The target is the cell division inhibitor SulA from Alkalimonas.

Target sequence: MSSPQSRKQTSMNISNQPGLHYCLPSAEQQESRYLHELLQQQQHAKGWTLILAPETTSLKVLADMEVFQQSRTLLIHRKQIQDLAGTLKKAILAGTCSCIINFAELTDLQQTHELSLLAESCGCAVYCFTTNTSWCH

Starting binder sequence: SDEEREILDKFFENQKKLHELLPELRAKDESKYEEIWEILLSDEISNEEIIKLIEEIEKILKQ

Predicted starting complex, target first:
Amino acid sequence: MSSPQSRKQTSMNISNQPGLHYCLPSAEQQESRYLHELLQQQQHAKGWTLILAPETTSLKVLADMEVFQQSRTLLIHRKQIQDLAGTLKKAILAGTCSCIINFAELTDLQQTHELSLLAESCGCAVYCFTTNTSWCH
Amino acid sequence: SDEEREILDKFFENQKKLHELLPELRAKDESKYEEIWEILLSDEISNEEIIKLIEEIEKILKQ
């Protein structure tokens, strides 16, 4: 069952609506495909894409993607974040980023709701990825 | 805090400058591009190091 020409199923329908989106890949290969499709979608956007707090494994996968190397991306590592909600609010309000790929876990439900409303009003799509096994059920 | 926000703003602006230079670097010196690309993705990178990378790239592009 090998199909080296299975590229005809490379497109995924990823919503580009402003607001928060939870991306719950069932496996690391699905995460890679999701990230690749998301970045391809953003190649037509005029804004920047922010990569927030990626895990080392996710960053290695991204680094090997040609679409990532060609993308207008900004990167903030976990070590550089003292206030996740504040960092997200700043990025959303700045208008620089039309897309944020967030690997950090948002644990405060009220802050998450406020961030969702803010992203909607500012025209920013925030995609929350997690490698936490509680999300991969 | 206002201080943390100013640091983040500077980090964004410096990264944008670096990314705007990378395509020209790749075209002129691909080996150096690959070296700098790996440094940029390191979790050890700082604003000072990004500024130094920008200066290094600008020197290369003037050659």

All structures and outcomes here are computed predictions, with no measurements behind them.

## Trial 1

Glu20Asp+Glu44Leu ranks worse than the starting binder, which remains the working design. Before and after, binder position 20 only grazes target Trp48, and loop position 44 only grazes target Lys79. These marginal contacts do not explain the decline.

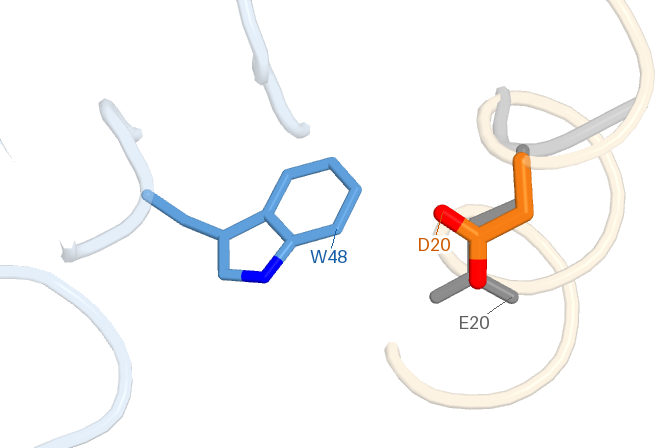
Glu20Asp beside target Trp48, with the old side chain gray, the new one orange and the target blue. Only one of the repeated predictions is pictured each time, with dashes for its possible hydrogen bonds; the text goes by what most predictions agree on, which may be fewer bonds.

## Trial 2

Trp37Asn+Asp43Glu is predicted to be damaging. In helix 2, Trp37 rests against target Phe68 and Gln69, whereas the small, polar asparagine finds no lasting partner. In the loop, Glu43 hydrogen-bonds to target Thr56 but gives up the salt bridge to Lys79. Either loss could be responsible.

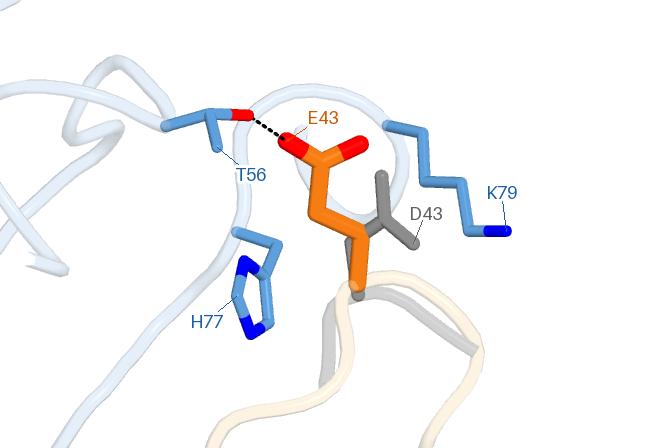
Asp43Glu with target Thr56, His77 and Lys79.

## Trial 3

With Lys16Met+Leu40Trp the modelled interface improves, and this becomes the working design. Leu40 in helix 2 scarcely reaches the target, while tryptophan lies against target Phe68, Thr73, Leu74 and Leu75. Met16 in helix 1 keeps lysine's contacts with target Trp48 and Thr96, without the charge. Better coverage of nonpolar surface plausibly helps at both sites.

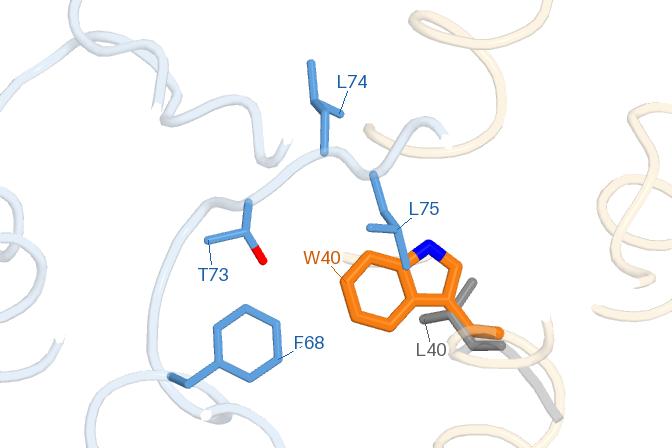
Leu40Trp with target Phe68, Thr73, Leu74 and Leu75.

## Trial 4

Leu8Glu+Phe11Lys ranks far worse than the working design. In helix 1, Leu8 sits against target Ile76 and Lys90, and Phe11 against target Gln80. Their charged replacements only brush those residues, suggesting that this stretch needs hydrophobic packing, even with a target lysine nearby.

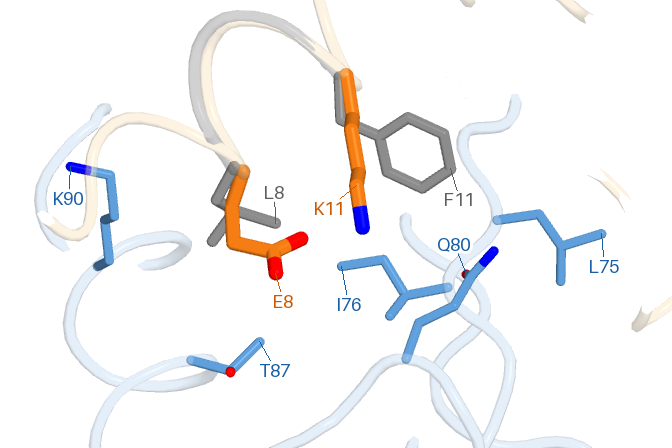
Leu8Glu+Phe11Lys with target Leu75, Ile76, Gln80, Thr87 and Lys90.

## Trial 5

The modelled interface deteriorates sharply with Met16Phe+Glu44Arg. Phe16 adds target Leu74 to methionine's contacts, but binder Trp40 loses target Thr73, so the rigid ring may disturb nearby packing. Arg44 forfeits the salt bridge that Glu44 makes to target Lys79 in this model, and may be repelled by that lysine.

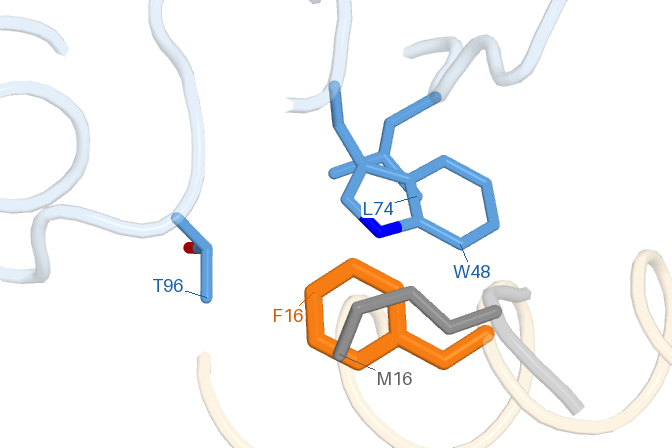
Met16Phe with target Trp48, Leu74 and Thr96.

## Trial 6

Phe12Ser+Asp43Pro ranks worse. From helix 1, Phe12 covers a hydrophobic patch of target Leu50, Leu74, Ile76 and Ala91, which serine largely vacates. Pro43 retains target His77 but loses Lys79, and binder Trp40 and Leu41 also shed contacts. Reduced packing is the likely cost.

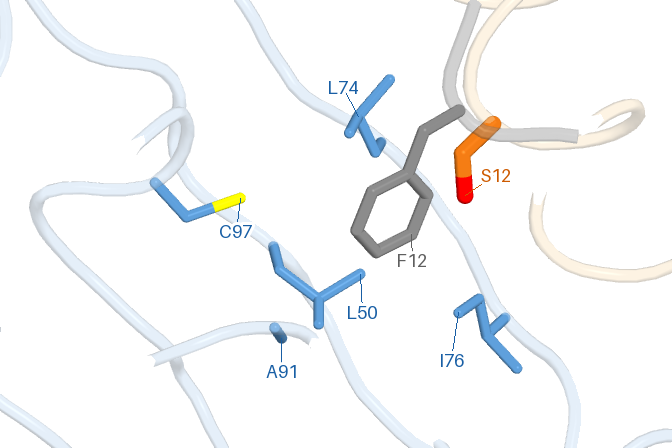
Phe12Ser with target Leu50, Leu74, Ile76, Ala91 and Cys97.

## Trial 7

Arg5Thr+Ile45Ser is predicted to be advantageous, and both substitutions enter the working design. Position 5 in helix 1 still meets target Lys90, and loop position 45 keeps its backbone hydrogen bond to target Gln80. Binder Asp43 gains a backbone hydrogen bond to target Lys79, while binder Tyr33 loses its bond to target Gln69. Less positive charge beside Lys90, or a better-seated loop, could explain the gain.

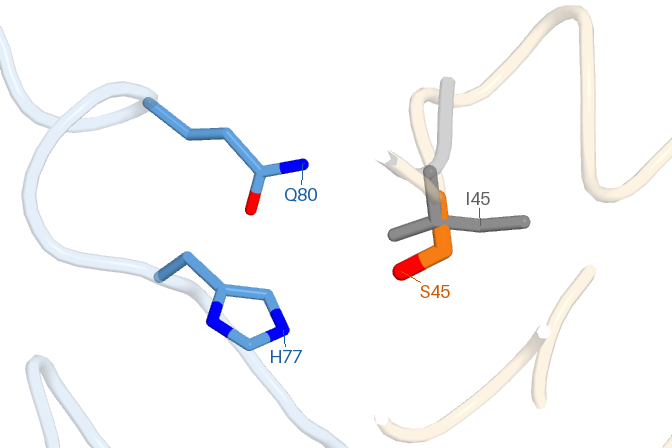
Ile45Ser with target His77 and Gln80.

## Trial 8

His19Tyr+Glu44Asp ranks far below the new working design. His19 in helix 1 touches target Trp48 and hydrogen-bonds to the backbone of Thr73. The longer tyrosine keeps Trp48 and reaches target Ser71 and Arg72, but loses that bond. Position 44 stays peripheral, although binder Asp43 loses its backbone bond to target Lys79. The lost hydrogen bonds may outweigh the added packing.

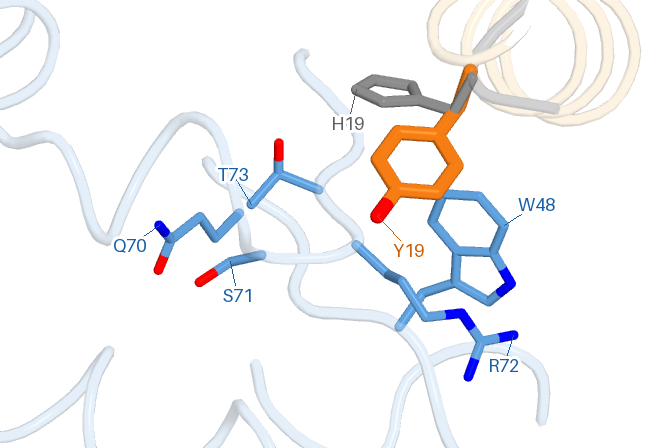
His19Tyr with target Trp48, Gln70, Ser71, Arg72 and Thr73.

## Trial 9

Met16Lys+Tyr33Phe is predicted to be damaging. The restored lysine meets target Trp48 and Thr96 as methionine does, and position 33 in helix 2 loses only a faint contact with target Gln69. The contacts explain little, though an uncharged side chain may suit position 16 better.

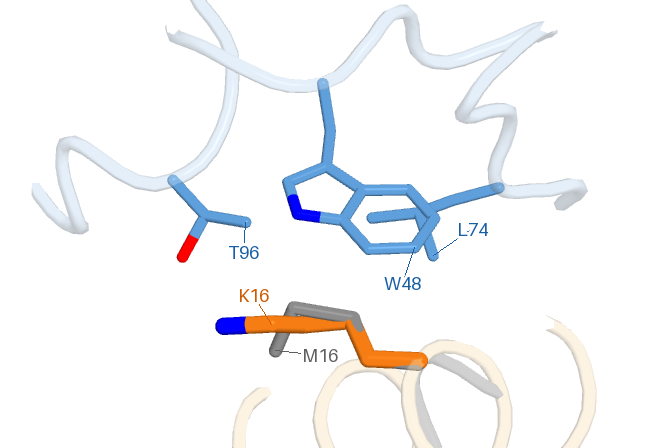
Met16Lys with target Trp48, Leu74 and Thr96.

## Trial 10

With His19Tyr+Tyr33Phe, the modelled interface deteriorates greatly. Tyr19 hydrogen-bonds to the target backbone at Gln70 and Ser71 instead of Thr73, and Phe33 has no stable partner. Both trials containing Tyr19 fare very poorly, suggesting that histidine's particular geometry matters, although neither isolates it.

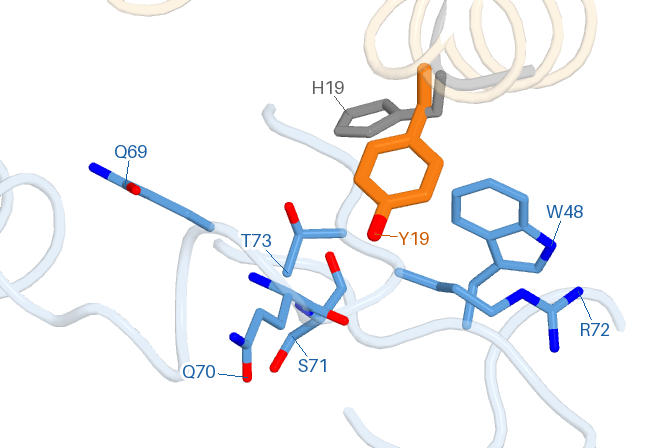
His19Tyr with target Trp48 and Gln69 through Thr73.

## Trial 11

Met16Lys+Asp43Gly ranks worse. Lys16 keeps target Trp48 but loses Thr96. Gly43 makes a backbone hydrogen bond to target His77, while binder Ser42 loses its own, and aspartate's salt bridge and other contacts with target Lys79 disappear. Both substitutions may contribute.

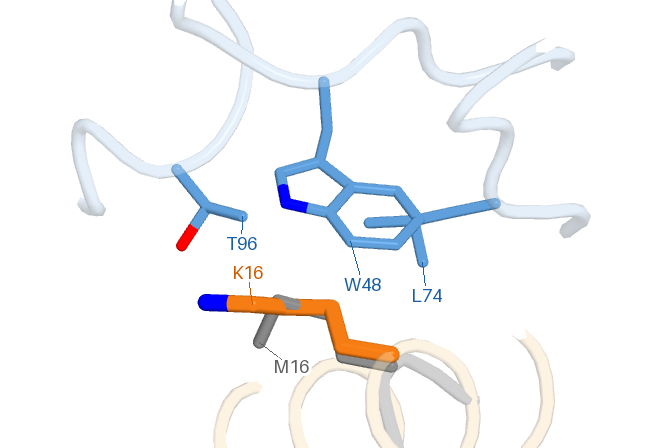
Met16Lys with target Trp48, Leu74 and Thr96.

## Trial 12

Phe11Gln+Gln15Arg is predicted to be severely damaging. Gln11 abandons the ring's packing against target Ile76 and Gln80. Arg15 merely skims target Leu74 and lacks glutamine's hydrogen bond to the Leu75 backbone. Binder His19 also switches its bond from target Thr73 to Ser71, suggesting that helix 1 shifts against this target strand.

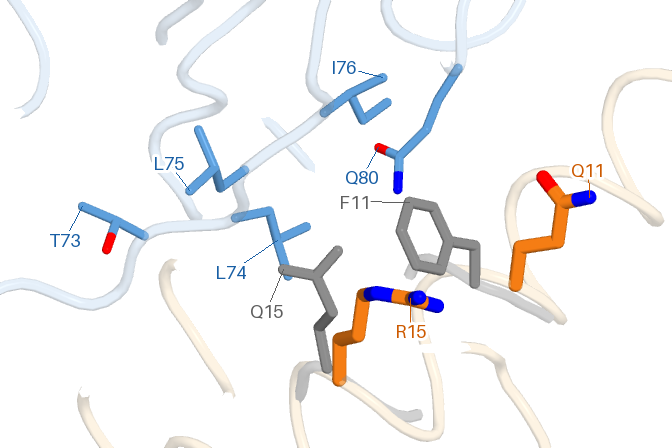
Phe11Gln+Gln15Arg with target Thr73 through Ile76 and Gln80.

## Trial 13

Phe12Leu+Arg26Lys is predicted to be tolerated, ranking about level with the working design, which is retained. Leu12 holds target Leu74 and Ile76 but not Leu50, Ala91 or Thr96, while binder Met16 picks up Leu74. Position 26 stays in marginal contact with target Gln69. Unlike serine, leucine apparently preserves enough hydrophobic packing.

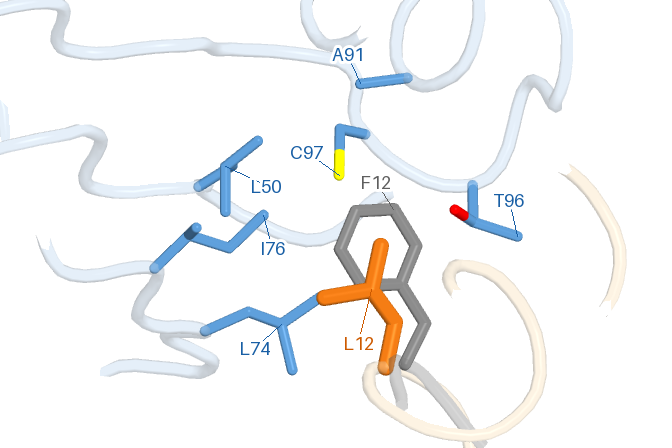
Phe12Leu with target Leu50, Leu74, Ile76, Ala91, Thr96 and Cys97.

## Trial 14

Gln15Leu+Met16Ile ranks far worse, and the binder cannot be placed reliably, so its new contacts are unknown. Leucine's side chain cannot reproduce the hydrogen bond from Gln15 to the target Leu75 backbone. Branched isoleucine may also fit target Trp48 and Thr96 less readily than flexible methionine.

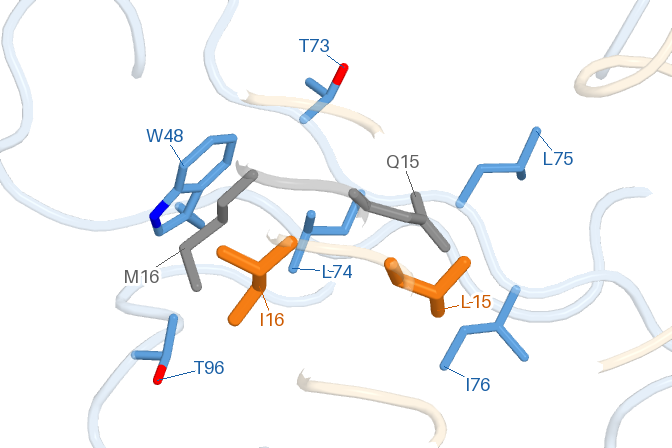
Gln15Leu+Met16Ile with target Trp48, Thr73 through Ile76, and Thr96.

## Trial 15

The modelled interface deteriorates markedly with Asp43Gly+Ile50Val. Gly43 again trades the interactions with target Lys79 for a backbone bond to His77. Binder Leu41 loses its bond to that histidine, and binder Trp40 loses target Thr73 and Leu74. Position 50 in helix 3 stays off the interface, so any effect there is presumably indirect.

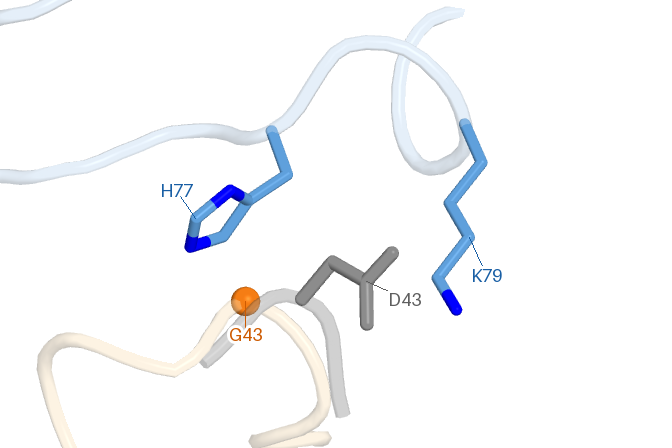
Asp43Gly with target His77 and Lys79.

## Trial 16

Arg26Ile+Ser42Lys is predicted to be highly damaging and yields no dependable binding orientation. In the working design, Arg26 in helix 1 hardly meets target Gln69, while Ser42 bonds through its backbone to target His77. Lysine might distort the loop, but the cause remains unresolved.

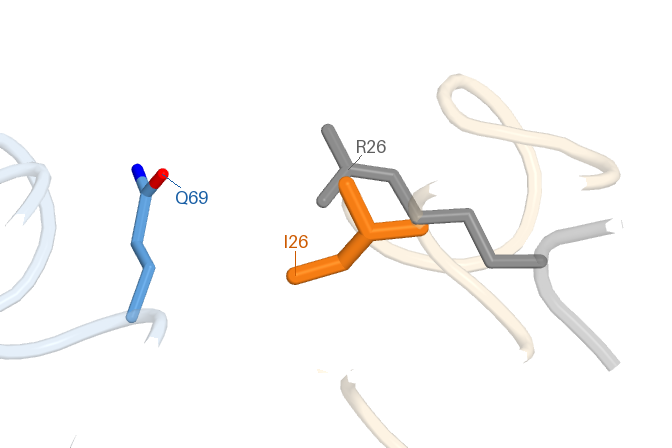
Arg26Ile with target Gln69.

## Trial 17

Phe12Trp+Ser45Gly ranks far worse. The larger ring reaches target Cys97 but loses Ile76 and Thr96. Gly45 keeps the backbone bond to target Gln80, yet binder Asp43 loses its packing and salt bridge with target Lys79. An oversized ring, a looser loop or both could be responsible.

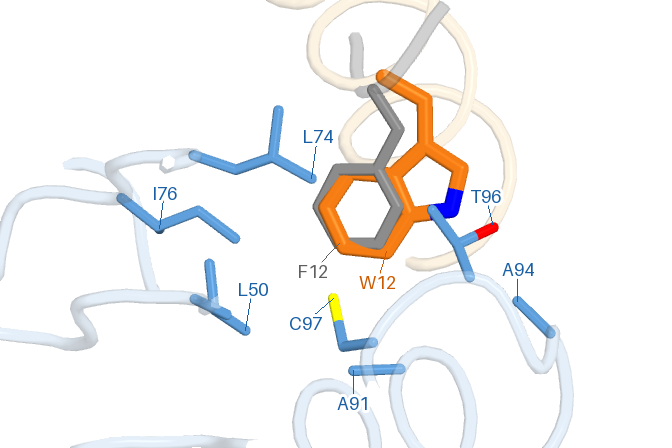
Phe12Trp with target Leu50, Leu74, Ile76, Ala91, Ala94, Thr96 and Cys97.

## Trial 18

With Leu8Phe+Trp40Ala, the modelled interface deteriorates. Phe8 keeps target Lys90 and Ala91 and adds Ile76, which binder Phe11 loses. Ala40 retains only a light touch on target Leu75, leaving Phe68, Thr73 and Leu74. This fits a benefit from tryptophan's broad ring, though Phe8 may share the blame.

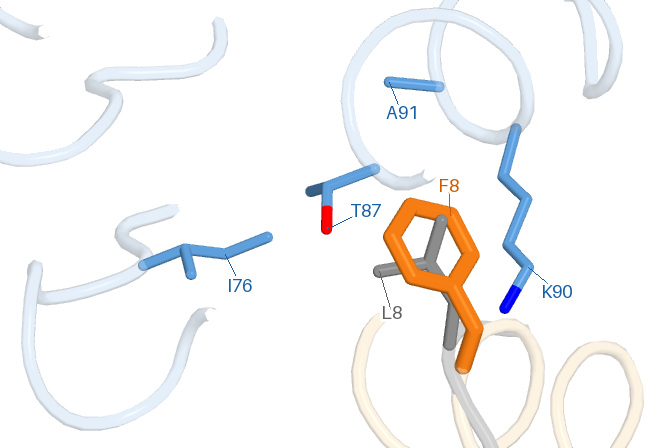
Leu8Phe with target Ile76, Thr87, Lys90 and Ala91.

## Trial 19

Phe11Arg+Asp43Gly ranks worse. Arg11 replaces packing against target Ile76 and Gln80 with glancing contacts. Gly43 loses the salt bridge and backbone bond to target Lys79, and binder Ser42 no longer bonds to target His77. Both changes echo earlier losses at these positions, and their effects cannot be separated.

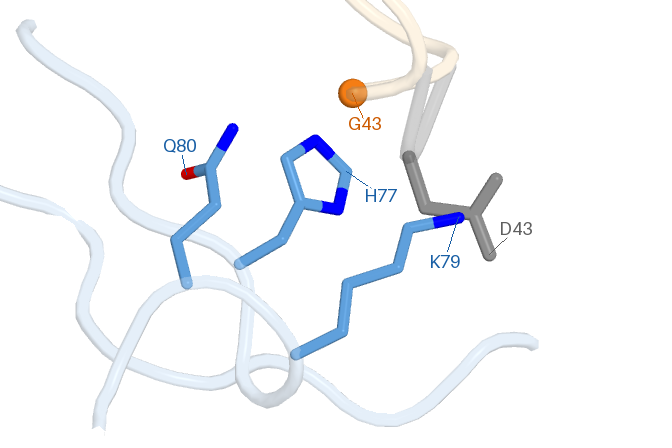
Asp43Gly with target His77, Lys79 and Gln80.

## What the predictions favor

The best design comes from trial 7, carries Arg5Thr+Lys16Met+Leu40Trp+Ile45Ser, and ranks far better than the start, with a confidently predicted interface.

Final binder sequence: SDEETEILDKFFENQMKLHELLPELRAKDESKYEEIWEIWLSDESSNEEIIKLIEEIEKILKQ

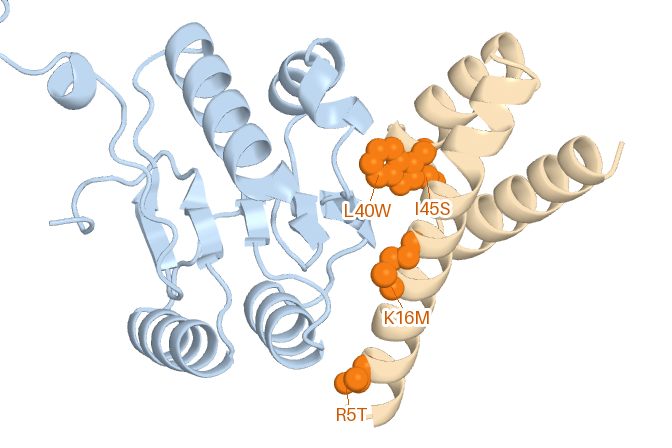
The final complex, with the target pale blue, the binder pale orange and side chains that differ from the start as orange spheres.

The predictions favor hydrophobic coverage on and around the target strand from Thr73 to Ile76, although paired substitutions make each positional preference an inference. Binder helix 1 supplies Leu8, Phe11, phenylalanine or leucine at 12, and Met16 beside target Trp48. Helix 2 sets Trp37, Trp40 and Leu41 against target Phe68, with Trp40 also spanning the strand.

The favored polar contacts are specific. Binder Gln15 and His19 hydrogen-bond to the strand's backbone, Asp43 pairs with target Lys79, and the backbone of binder Leu41, Ser42 and Ser45 engages target His77 and Gln80. Small polar residues at 5 and 45 are favored together.

The predictions argue against charged replacements at 8, 11, 15 or 16, serine or tryptophan at 12, tyrosine at 19, small side chains at 37 or 40, and loop changes that pull Asp43 away from target Lys79.